A tryptophan lies on a strand of the signal recognition particle 19 kDa protein from a Candidatus Bathyarchaeota archaeon, in a site it shares with tyrosines and many arginines. This protein is the target of a 79-residue minibinder.

Target sequence: MKLKNRVIVWLVYLDSKRSRRSGRRLPRDIAVDNPKLEELIEAAKKLNLNPEAYPNKAYPRSWWDETGYIIVDKKWPKQELLKKLAEEIAKIRIDKSKMISR

Starting binder: HEEEDENSPLFIAIMNLMDVYVDRHTIHMLELEQGEFDARLQREMLATLNELIALARRAGDRREVRDFQQNYQRVRALQ

All structures and binding outcomes here are computed predictions, untested by experiment. Every mutation is in the binder, and each variant is compared with the parent, the best design so far.

## Position 26

How would binding to the target shift if the binder took on T26→V? It would likely weaken. On the binder's first helix, T26 rests against target I8, W10 and Y69 and hydrogen-bonds to W10. Valine, similar in size, keeps the packing but has no hydroxyl, so the lost hydrogen bond is a plausible cause.

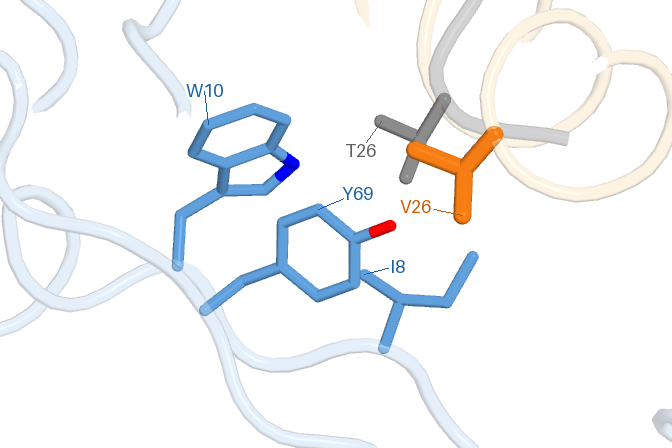
T26→V beside target I8, W10 and Y69, with the old side chain gray, the new one orange and target residues blue. Each close-up shows one of several predicted models, with close polar atoms joined by dashes; the text follows the consensus of the predictions, so the two can differ.

## Position 33

Is E33→Y likely to make the binder stickier toward the target? No, likely less sticky. E33, further along the first helix, forms a salt bridge with target K57. Tyrosine is uncharged and finds no lasting contact, which suggests that the charge pairing matters.

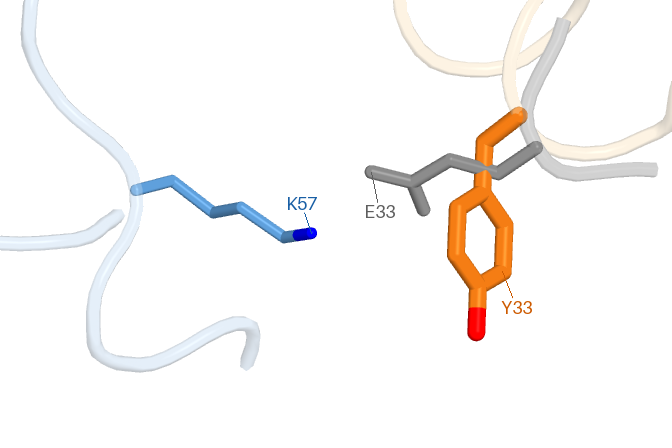
E33→Y with target K57.

## Position 30

For the L30→W variant, which way does binding move? Downward: predicted binding deteriorates. L30, also on the first helix, nestles against target M1, Y54 and Y69. Tryptophan touches only Y54, though it adds a hydrogen bond there, and binder E31 loses its hold on target M1. The large ring may fit poorly where leucine fits well.

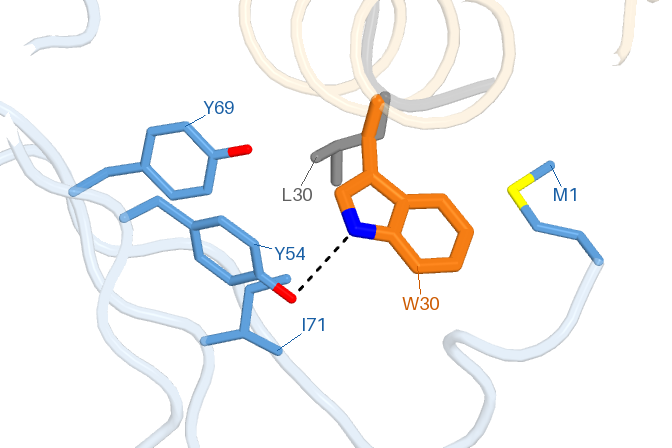
L30→W among target M1, Y54, Y69 and I71.

## Position 19

What would D19→W do to binding? It would likely weaken it. From the first helix, D19 lies against target R25 and forms a salt bridge with it. Tryptophan stays against R25 and makes a backbone hydrogen bond, but these apparently cannot replace the attraction between opposite charges.

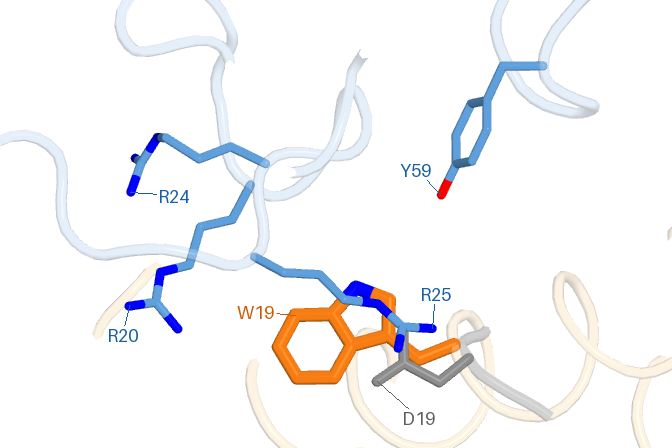
D19→W near target R20, R24, R25 and Y59.

## Position 4

Is E4→Y likely to make the binder stickier? No, binding is likely unchanged. E4, in the binder's opening loop, only grazes target R21, and tyrosine makes no consistent contact. Little seems to be at stake, and the starting design remains the parent.

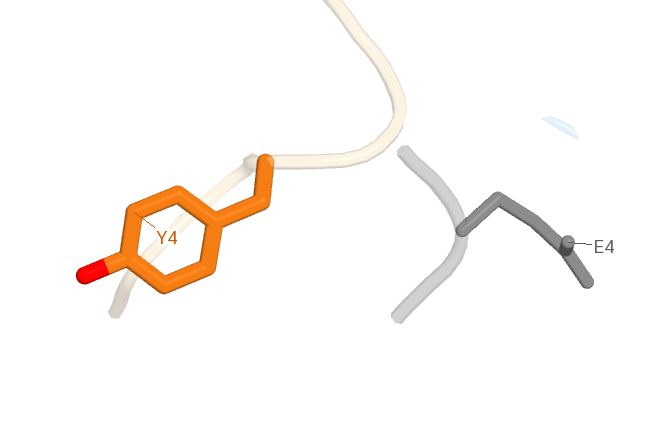
E4→Y, with the old binder laid onto the new pose and no target residue close enough to draw.

## Position 64

In which direction does E64→F take binding? Upward: predicted binding improves. On the third helix, E64 leans on target R21 and forms salt bridges with R21 and R61. Phenylalanine gives up the bridges but stays against R21, while binder R63 meets target R21 and binder R74 reaches target W63. An aromatic face can lie well along an arginine, which may outweigh the lost charge pairing. This variant becomes the parent.

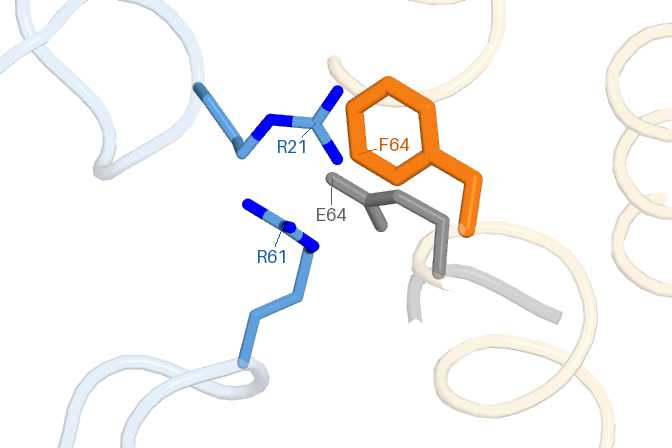
E64→F with target R21 and R61.

## Position 61

How would binding shift with D61→P? It would likely weaken sharply. Binder D61, in the loop before the third helix, forms a salt bridge with target R21, whereas proline makes no stable contact. With position 64 now neutral, this charge may be especially valuable. Proline also restricts the backbone and could distort the loop.

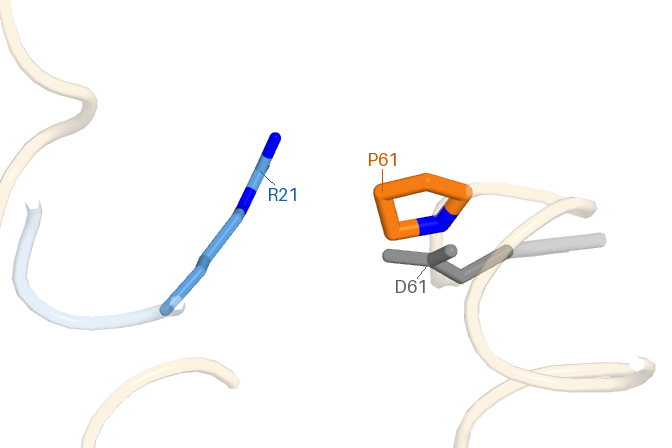
D61→P with target R21.

## Position 64 again

Is F64→D likely to make the binder stickier? No, likely less sticky. Aspartate restores salt bridges with target R21 and R61, but the ring's packing against R21 disappears, as does that of binder R63. Both acids tried here fare worse than phenylalanine, suggesting that this position benefits more from covering the arginine than from pairing with its charge.

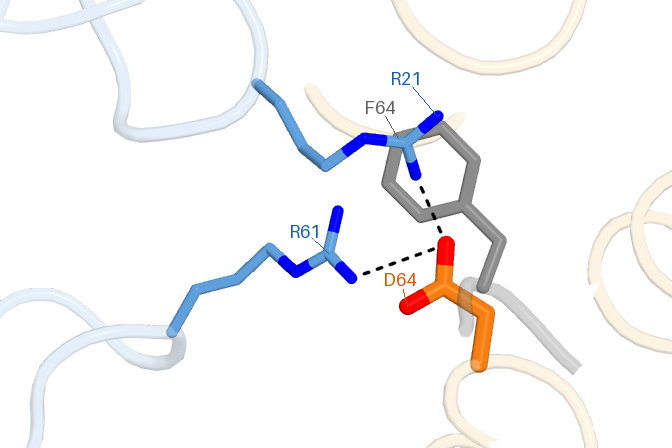
F64→D with target R21 and R61.

## Position 15

For the M15→E variant, which way does binding move? Upward: binding is predicted to improve. In the parent, M15 on the first helix only brushes target R20. Glutamate forms salt bridges with R20 and R25 and lies along R25, while binder E6 gains a backbone hydrogen bond to R20. An acid appears to use this positive pocket better than methionine does. E15 joins F64 in the parent.

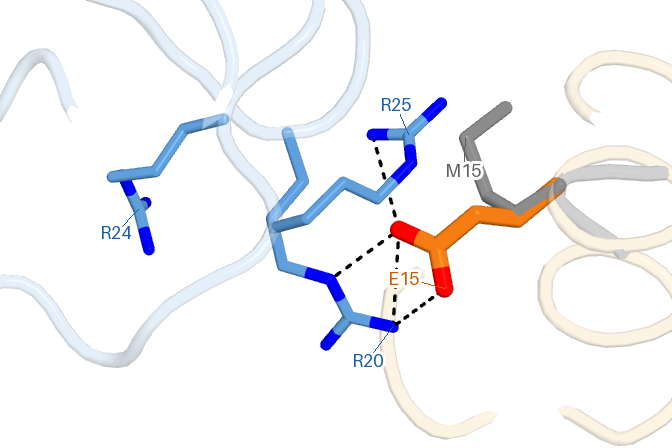
M15→E near target R20, R24 and R25.

## Position 71

How would binding respond to N71→L? It would probably not shift. Asparagine and leucine alike only skim target P60 and R61 from the third helix. A more hydrophobic side chain seems to offer little with so light a contact, and N71 stays.

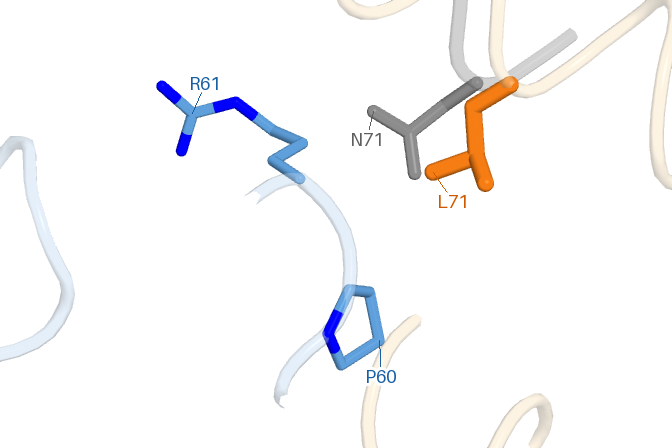
N71→L near target P60 and R61.

## Position 68

Is F68→I likely to make the binder stickier? No, likely much less sticky. In the parent, F68 on the third helix has only a glancing contact with target R61, and isoleucine has no persistent one. Binder E6 also loses its backbone hydrogen bond to target R20, and binder R63 leaves target R21. So faint a direct contact hardly explains the drop; the ring may help hold the binder's helices in place.

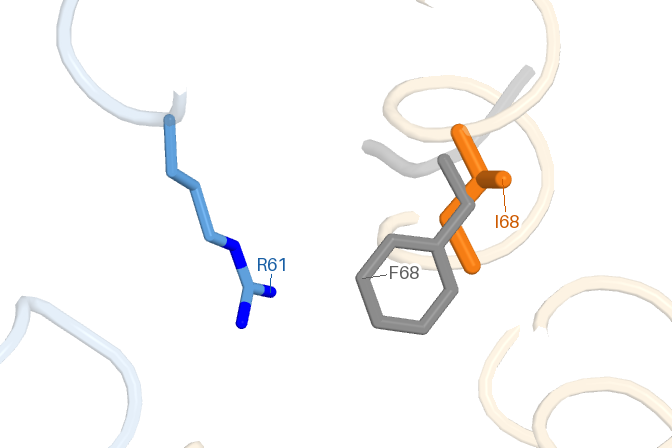
F68→I with target R61.

## Position 21

In which direction does Y21→K take binding? Steeply downward in the prediction, which no longer places the binder on the target with confidence. Binder Y21, on the first helix, scarcely reaches target P60, so its contacts do not account for this. Tyrosine may support the binder's fold, or lysine may be repelled by the arginine-rich surface.

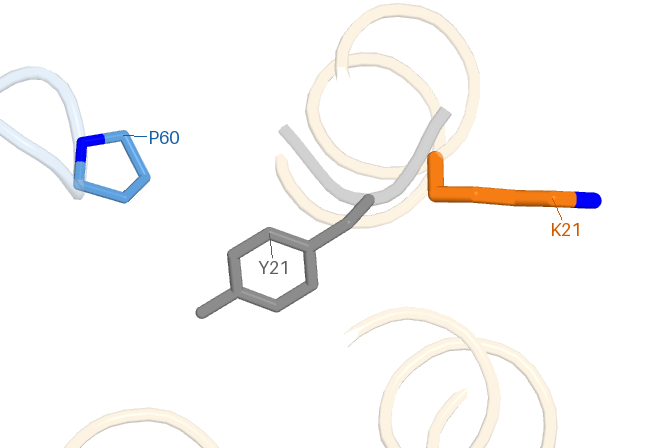
Y21→K with target P60.

## Position 18

How would binding shift if the binder took on M18→S? It would probably strengthen. M18, on the first helix, presses against target R61. Serine hydrogen-bonds to that arginine instead, and binder V22 and F68 now settle against it too. The small polar side chain may give R61 both a partner and room to fit. S18 is carried forward with E15 and F64.

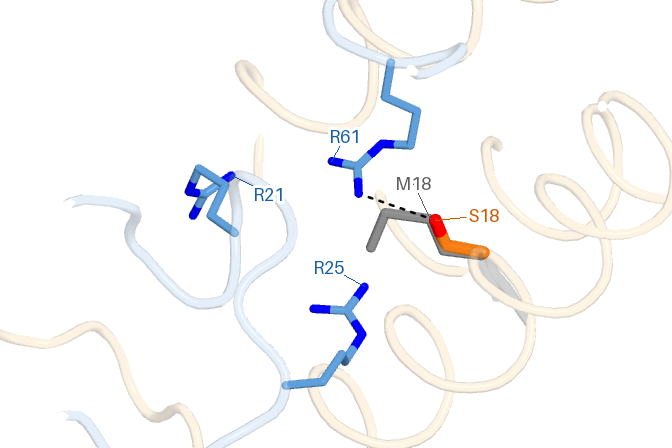
M18→S near target R21, R25 and R61.

## Position 67

Is D67→E likely to make the binder stickier? No, binding is likely unchanged. Either acid forms a salt bridge from the third helix to target R61, so the extra length seems unimportant. The parent keeps D67.

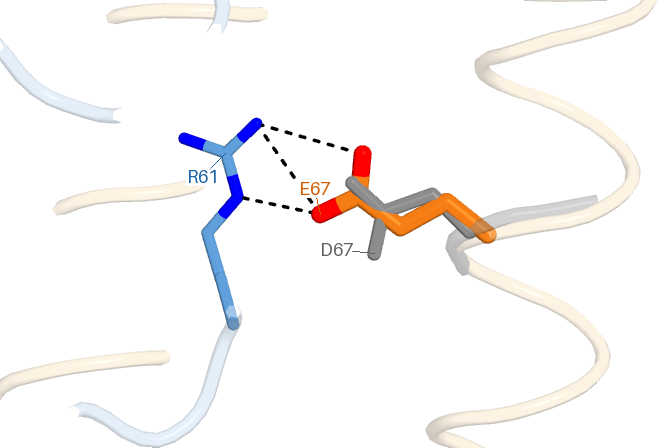
D67→E with target R61.

## Position 53

For the I53→V variant, which way does binding move? Neither way, by the prediction. Position 53 lies on the second helix, where neither residue engages the target. Trimming a methyl group appears to be tolerated, but I53 stays.

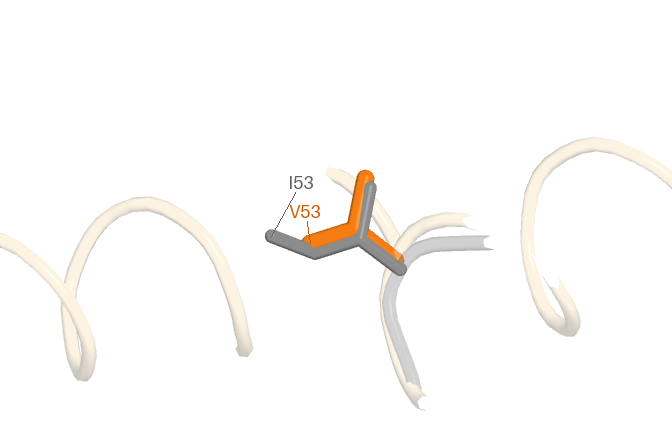
I53→V, with no target residue close enough to draw.

## Position 73

What would Q73→R do to binding? It would probably leave it about the same. Neither glutamine nor arginine at this third-helix position holds a contact with the target, which may be why the added positive charge has no evident cost. The parent is retained.

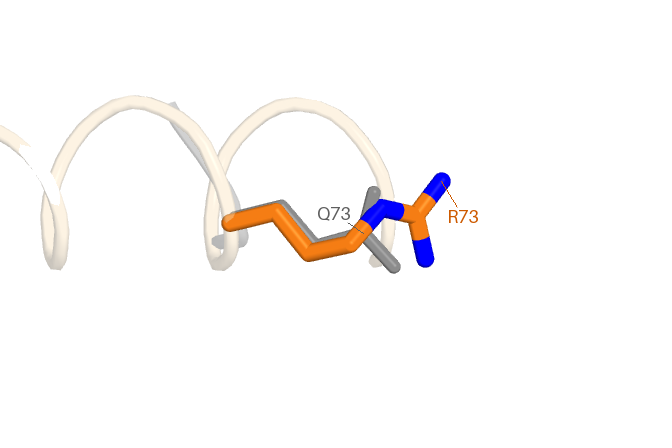
Q73→R, with no target residue close enough to draw.

## The resulting design

The best design carries M15→E + M18→S + E64→F. Its interface is modelled with confidence, and it is predicted to bind far better than the starting binder.

Final binder: HEEEDENSPLFIAIENLSDVYVDRHTIHMLELEQGEFDARLQREMLATLNELIALARRAGDRRFVRDFQQNYQRVRALQ

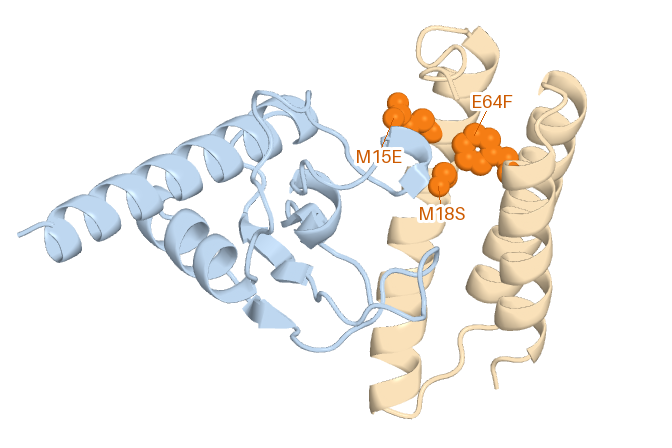
The whole final complex, with the target pale blue, the binder pale orange and side chains that differ from the start as orange spheres.

## What the target wants

The predictions favor acids facing the target's basic residues: binder E15 at R20 and R25, D19 at R25, E33 at K57 and D61 at R21. At binder position 67, either acid serves target R61. Yet salt bridges are not always preferred. Binder position 64 does better with phenylalanine against target R21, and position 18 with a small serine that hydrogen-bonds to target R61.

Along the target's strands, the predictions favor a close fit: threonine at binder position 26, with its hydrogen bond to target W10, and leucine at position 30 against target M1 and Y54. They also favor keeping binder Y21 and F68, whose importance exceeds what their contacts suggest.

The changes predicted to hurt are replacing those aromatics with lysine and isoleucine respectively, putting bulky rings at binder positions 19, 30 or 33, removing the hydroxyl at 26, placing proline at 61 and returning an acid to 64. The mutations tried at binder positions 4, 53, 71 and 73, at or beyond the edge of the interface, make little predicted difference.